# Mutational analysis of a minibinder against a GCN5-related N-acetyltransferase

The surface covered by the binder comprised one face of a helix, neighbouring strands and adjoining loops of a bacterial GCN5-related N-acetyltransferase. It presented nonpolar side chains, charged groups and exposed backbone to a helical minibinder of 68 residues. All structures and binding changes described here were computed rather than measured.

Target sequence: MGKLDVRPASQRDVEKLSNLCAQLGYPSAVEDVATRLGRISGRPDHCLLVAEIDGEVVGWAHVCEALTLESGACAVLAGLVVDEGHRSRGVGAQLLRAAEEWARCQGYGRIIVRSNVVRERAHRFYERQGYTLVKTSRVFERRLE

Starting binder: GPNITWEEFKREGGITDEEDEEMRRDDTPSARRKRARYGRRFIALARERSPVPLTQQEAFAIFLRLMR

The predicted pose of the binder on its target:
């Protein structure tokens, strides 16, 4: 296996990022991904990294700040995706370690991830990486006009 | 890249060779705290001294590569 490199995502990655978002269950047009990436890249409280093997992007991780009145600041792993053809090869763990390192550099004392309750394989992955289940939440949505 | 080498960063920051080795090789709470402390300083300094603008994410990625 070629060397895995972790670097910031850039606009050259948007086609692969679009595909990987679809694999996560969130189909996203390339132009929408490009717009979102542009908004994320300049923010000091966000970090969006890609994993690259032999020049091919095979995964991404997105970590950012959550700040609430009642709990203060922590890091949130907003997304972690590994290309289906590259799973079980340590890519996810390396991306997760990089996101955690970013969070520590920012001064956050903890990092959380919200994972759909049906994703049992993802839950086992996080447990192996030292994460503990702390709560289950329902998500309610209202569209605004 | 930034206008500072890893060796210059260590010298200016008073980072001992022992601390450098610990940061690179250990995954202990102490090593993580040191990497975080020096990572914050490196990110700030690299952005300050870079001849071209660096984002926080780019400076972090440089630090991450130096720690491998």
């Amino acid at each position: 296996m070629g060397k895995l490199d972790v670097r910031p995502a850039s606009q050259r990655d948007v086609e692969k990022l679009s595909n990987l978002c679809a694999q996560l269950g969130y189909p996203s047009a390339v132009e929408d991904v490009a717009t979102r990436l542009g908004r994320i890249s300049g923010r000091p409280d966000h970090c969006l990294l890609v994993a690259e093997i032999d020049g091919e992007v095979v995964g991404w991780a997105h970590v950012c700040e959550a700040l609430t009145l009642e709990s203060g600041a922590c890091a949130v792993l907003a997304g972690l995706v590994v290309d289906e053809g590259h799973r079980s090869r340590g890519v996810g763990a390396q991306l997760l370690r990089a996101a955690e390192e970013w969070a520590r550099c920012q001064g956050y004392g903890r990092i959380i991830v919200r994972s759909n309750v049906v994703r049992e394989r993802a839950h086992r992955f996080y447990e192996r990486q030292g994460y503990t289940l702390v709560k289950t939440s329902r998500v309610f949505e209202r569209r605004l006009e | 890249g930034p206008n500072i080498t890893w060796e210059e960063f260590k010298r200016e920051g008073g980072i001992t060779d022992e601390e450098d080795e610990e940061m690179r090789r250990d995954d202990t709470p102490s090593a993580r705290r040191k990497r975080a402390r020096y990572g914050r300083r490196f990110i700030a300094l690299a952005r300050e001294r870079s001849p071209v603008p660096l984002t926080q994410q780019e400076a972090f990625a440089i630090f991450l590569r130096l720690m491998r």

Binder helix 3 lay against target E101 and R104, while helix 4 extended across target D5, P8, C47, W102 and C105. Each mutant was made from the current lead, initially the starting design, and compared with it. Residues belong to the binder unless assigned to the target.

## 1. R40L

R40, in helix 3, hydrogen-bonded to the backbone of target R104. Modelled in complex, the R40L mutant appeared to be a far weaker binder. Leucine only grazed target C105, and Q57 lost contacts with target I40, S41 and H46. Leucine's inability to donate a side-chain hydrogen bond probably contributed.

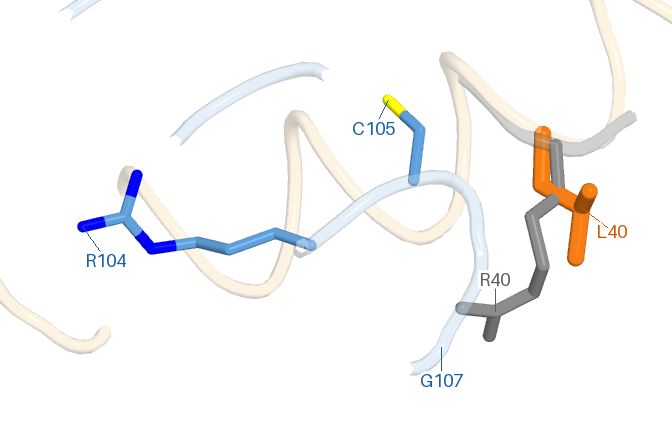
R40L near target R104, C105 and G107, with the old side chain gray, the new one orange and target residues blue. In every panel, a dashed line is a polar contact in that particular model; some don't hold up in repeat predictions, and the text doesn't count them.

## 2. S30A, R40Q, V52E, F63Y

R40 bonded to the target backbone and F63 rested on target C105, whereas S30 and V52 had no steady partners. The prediction was a regression from the current lead. Y63 hydrogen-bonded to target E101, but R35 stopped packing there, and Q40 merely brushed target C105 and Q106. Glutamine may have been too short to preserve the backbone bond.

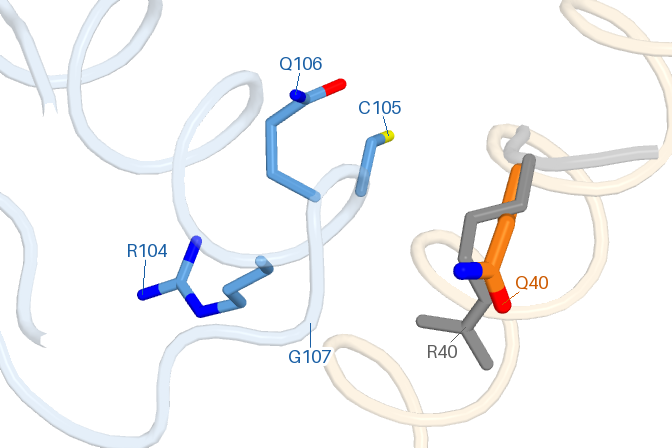
R40Q beside target R104, C105 and Q106.

## 3. R32K, R40K, Q57F, R65G

R32 and R40 contacted target R104, Q57 bonded to the backbone of target I40, S41, R43, H46 and L48, and R65 had no steady contact. Predicted binding was far weaker than the current lead's. No reliable pose emerged, although phenylalanine's lack of hydrogen-bonding groups offered one possible cause.

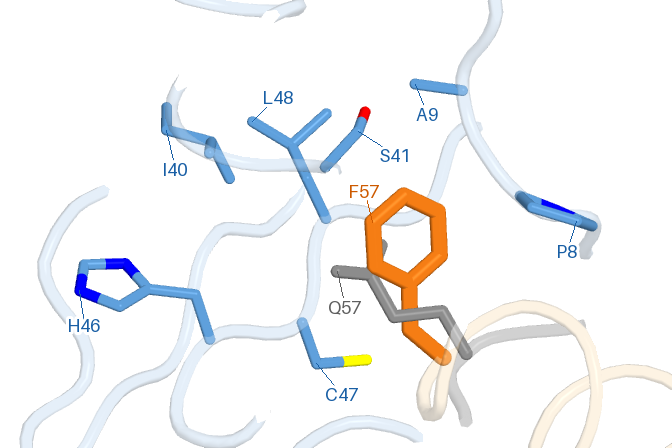
Q57F among target S41, H46, C47 and L48.

## 4. Q56P

Q56, in helix 4, lay against target P44. The computation gave tighter binding for Q56P, which became the current lead. Proline packed against target W102 instead, and R65 gained a salt bridge to target D5. Q57 exchanged some contacts around target I40 and S41 for packing on target P8 and W102. The rigid, nonpolar proline ring plausibly suited the tryptophan surface.

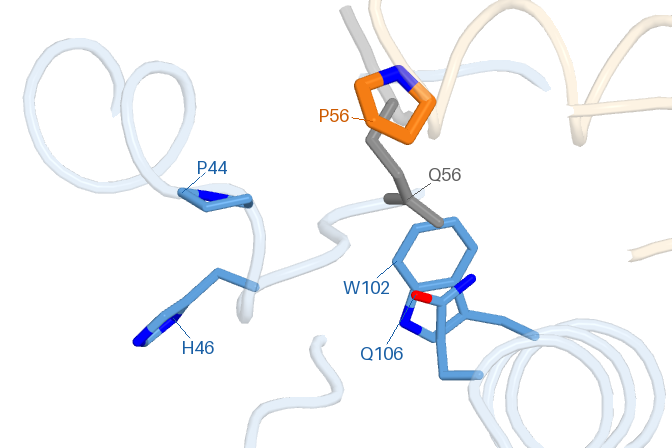
Q56P with target P44, H46 and W102.

## 5. R40N, Q57V, E58A, R65Y

R40 and Q57 bonded to the target backbone, E58 skimmed target P8, and R65 paired with target D5. When these mutations entered the current lead, predicted binding was greatly weakened. The binder could not be placed confidently, perhaps because several polar anchors had been removed together.

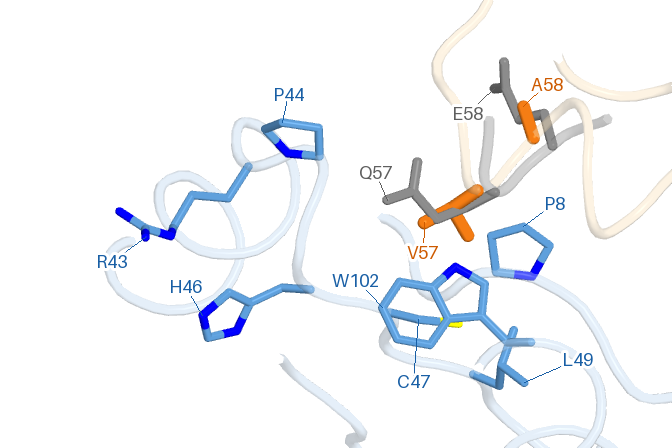
Q57V and E58A near target P8, R43, H46 and W102.

## 6. R40Y, Q57D, F60Y, L64E

Besides the backbone-bonding R40 and Q57, this mutant altered F60, seated on target E101, W102 and C105, and L64, lightly touching target V6, A98 and E101. Here the mutations sharply lowered predicted binding. The pose was uncertain, but a new carboxylate near target E101 could have been repulsive.

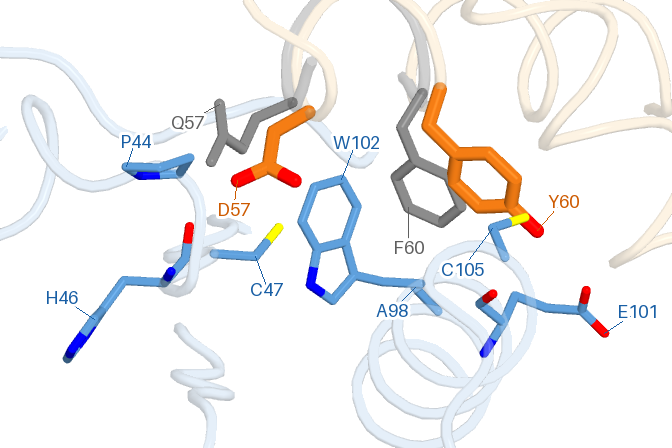
Q57D and F60Y, overlaid on the earlier pose, near target H46, C47 and W102.

## 7. G13A, L45R, M67L

G13, L45 and M67, in helices 1, 3 and 4 respectively, made no persistent target contact. The modelled mutant appeared to be a stronger binder and became the current lead. The new residues also stayed off the target, while D27 approached the like-charged target E101. These contacts did not explain the gain, although alanine may have stabilised helix 1.

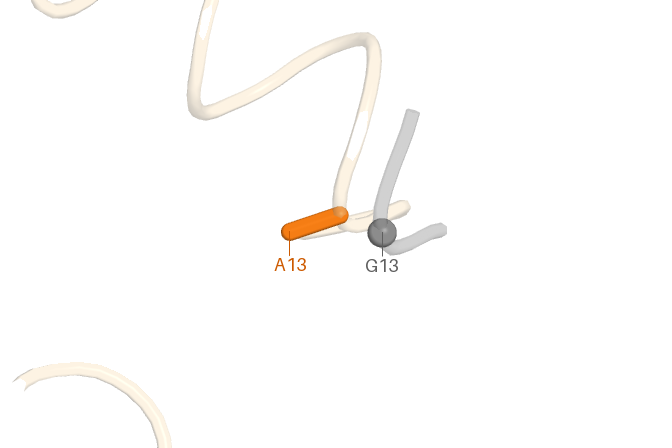
G13A, with no target residue close enough to draw.

## 8. N3G, R41I, A61V

A61, in helix 4, touched target P8, while N3 and R41 lacked steady contacts. The prediction was essentially no change, and the current lead was kept. V61 additionally reached target R7, but L64 lost its packing on target A98 and R68 its bond to the backbone of target L4, possibly offsetting the addition.

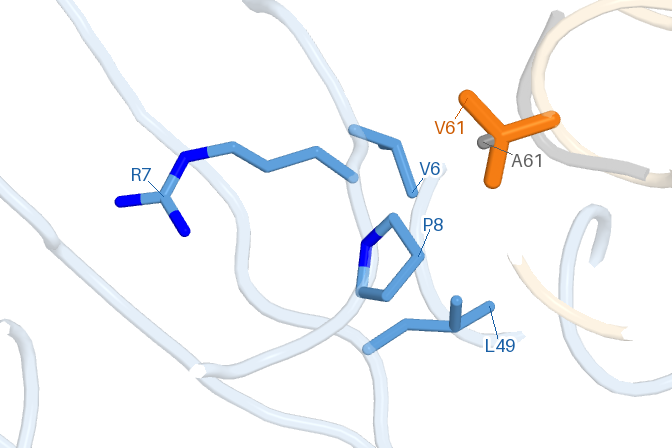
A61V beside target V6, R7 and P8.

## 9. D27N, R35Q, L64A, R68P

D27 lay near target E101, with which R35 formed a salt bridge; L64 met target A98, and R68 engaged target K3, L4 and D5. Computed binding was far weaker than the current lead's. No dependable pose was obtained. Losing salt bridges and nonpolar bulk probably outweighed any relief of charge repulsion.

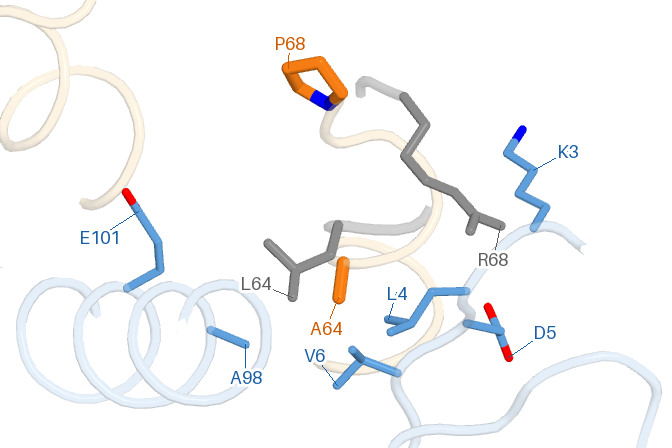
R68P and L64A, overlaid on the earlier pose, near target L4, D5 and A98.

## 10. A36F, G39Y, P56I, F60W

A36 sat against target R104, G39 grazed target C105, and P56 and F60 shared target W102. The computation gave much weaker binding. The arrangement of the complex was unresolved, but every replacement was larger, suggesting crowding against the target helix.

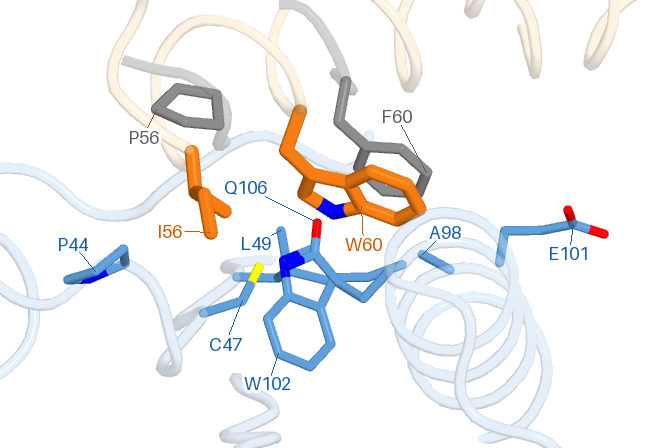
F60W and P56I near target C47, E101 and W102.

## 11. R32G, P56M, F60K, R68V

R32 lay along target R104, P56 and F60 covered target W102, and R68 paired with target D5. When these mutations were introduced, predicted binding was severely weakened. No trustworthy pose resulted. Placing a charged lysine on the largely nonpolar patch beneath F60 was one plausible cost.

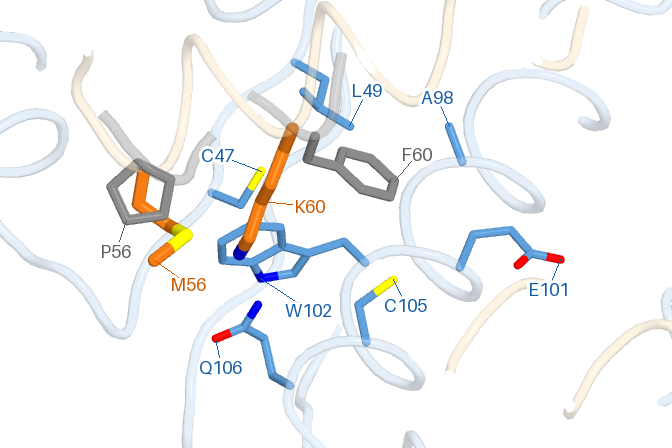
F60K and P56M, overlaid on the earlier pose, near target C47, W102 and C105.

## 12. A61V

A61, resting on target P8, was now mutated alone. Here A61V kept predicted binding about steady and was not retained. Valine again reached target R7, and R40 gained a backbone bond to target Q106 while R68 lost its bond to target L4. The extra bulk seemed tolerated without net benefit.

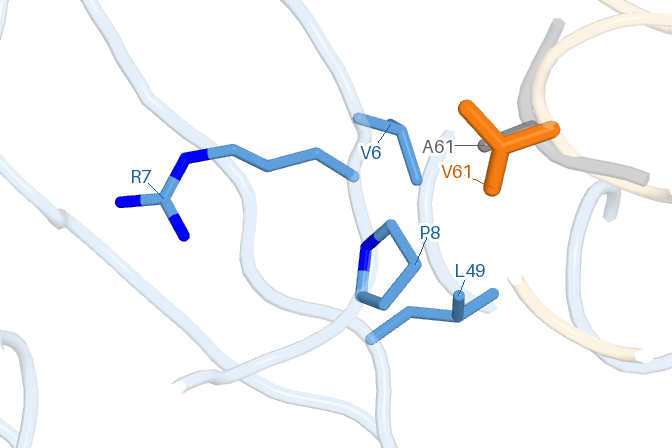
A61V with target R7, P8 and L49.

## 13. Q57W

Q57 hydrogen-bonded to the backbone of target R43 and H46 and nestled against target P8, C47 and W102. In the modelled complex, Q57W appeared to be a far weaker binder. Tryptophan lay against target S41, C47 and L48 without those bonds, and P56 shifted from target W102 to target P44. Aromatic bulk apparently could not replace an amide matched to exposed backbone.

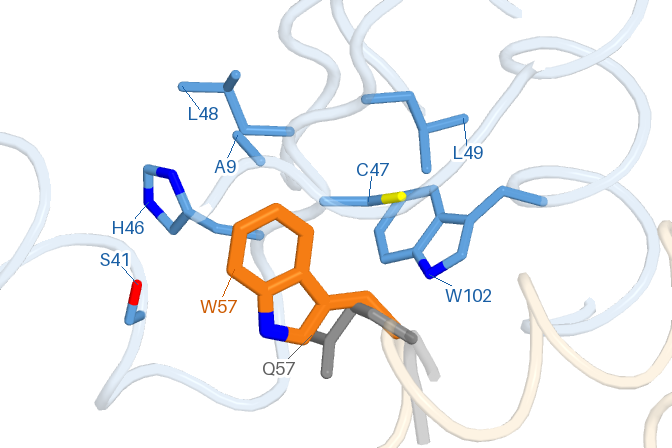
Q57W among target S41, C47, L48 and W102.

## 14. N3G

N3 occupied a loop near the binder's amino terminus, without a steady target partner. The prediction was no appreciable change, so the current lead stood. Glycine likewise made no lasting contact, consistent with a position contributing little to the interface.

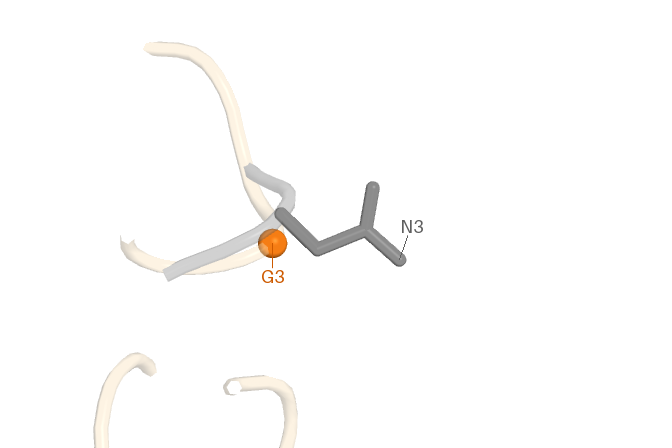
N3G, with no target residue near enough to show.

## 15. I4L, I15V, A61V, L66N

A61 contacted target P8, whereas loop residues I4 and I15 and helix 4 residue L66 had no regular partners. Predicted binding was stronger than that of the current lead, which this mutant replaced. V61 touched target R7 and P8, and the other new residues remained off the interface. R68 lost both its proximity to the like-charged target K3 and its bond to target L4. Since A61V alone had been neutral, the accompanying mutations probably contributed indirectly.

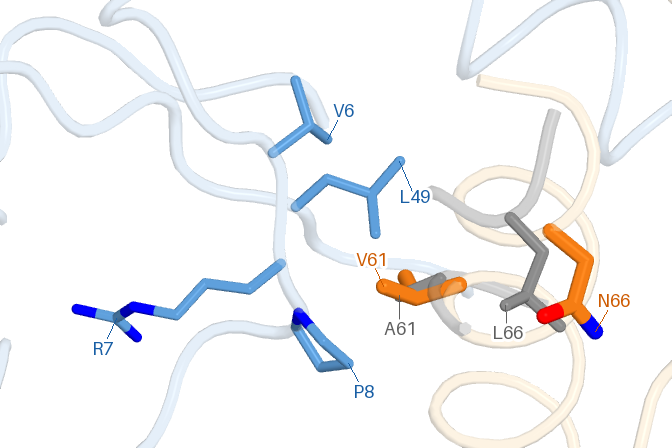
A61V and L66N with target V6, R7 and P8.

## 16. R40M, E58W, V61M, R65Y

R40 now only skirted target C105, Q106 and G107; E58 grazed target P8, V61 covered target R7 and P8, and R65 paired with target D5. The computation gave far weaker binding. The binder's placement was uncertain, but loss of the salt bridge and crowding along the target strand were both plausible causes.

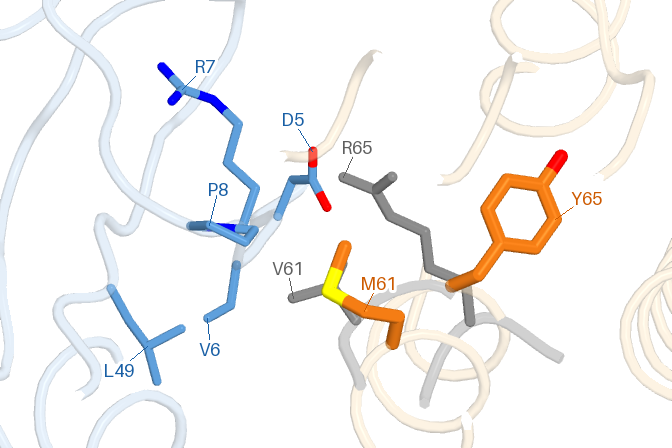
V61M and R65Y near target D5, R7 and P8.

## 17. T28G, P56Q, F63Y

P56 rested on target W102, while T28 and, by this stage, F63 lacked steady contacts. When these mutations were introduced, predicted binding was greatly weakened. Q56 returned to target P44, and Q57 regained backbone bonds to target I40 and S41. Y63 hydrogen-bonded to target E101, while R35 lost its packing and salt bridge there. As in mutant 2, tyrosine may have competed with R35, although its effect could not be separated from the loss of proline.

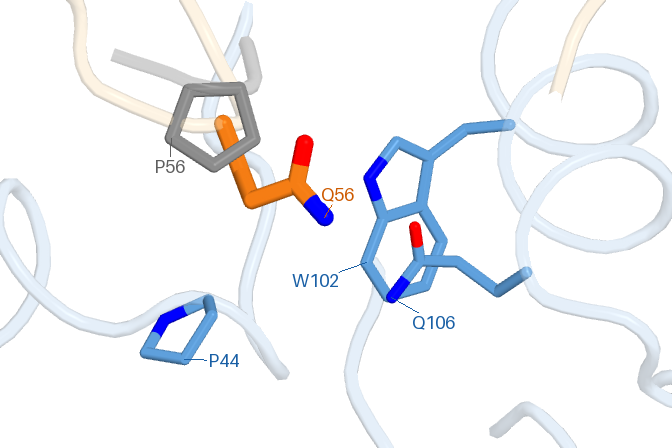
P56Q with target P44, W102 and Q106.

## The resulting design and the target's preferences

Mutant 15 was the best design overall, with a confidently modelled interface and far stronger predicted binding than the start. It carried Q56P from mutant 4; G13A, L45R and M67L from mutant 7; and its own I4L, I15V, A61V and L66N.

Final binder: GPNLTWEEFKREAGVTDEEDEEMRRDDTPSARRKRARYGRRFIARARERSPVPLTPQEAFVIFLRNLR

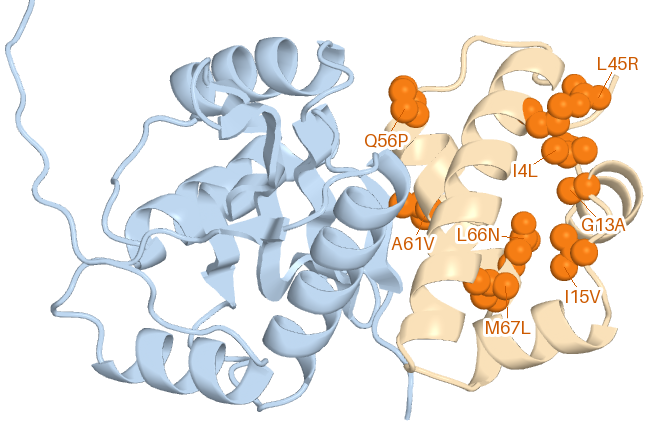
The final complex, with the target pale blue, the binder pale orange and side chains differing from the start shown as orange spheres.

The predictions favored an interface centred on helix 4: proline at 56 against target W102, glutamine at 57 bonding to the backbone of target R43 and H46, and phenylalanine at 60 across target E101, W102 and C105. Single mutations supported the choices at 56 and 57, whereas F60 was changed only in combinations. Alanine or valine at 61 suited target P8, and L64 supplied nonpolar contact with target A98.

Around this centre, the favored designs paired R35 with target E101 and R65 with target D5, and laid R32 and a small A36 against target R104. Arginine was also preferred at 40, although its final contacts were light. Changes away from the interface accompanied predicted gains, but none could be credited individually.

The predictions argued most directly against leucine at 40 and tryptophan at 57. With less certainty, because the mutations came in groups, they also disfavored charge at 60 or 64, added bulk at 36, 39 or 60, tyrosine at 63, and removal of the flanking salt bridges.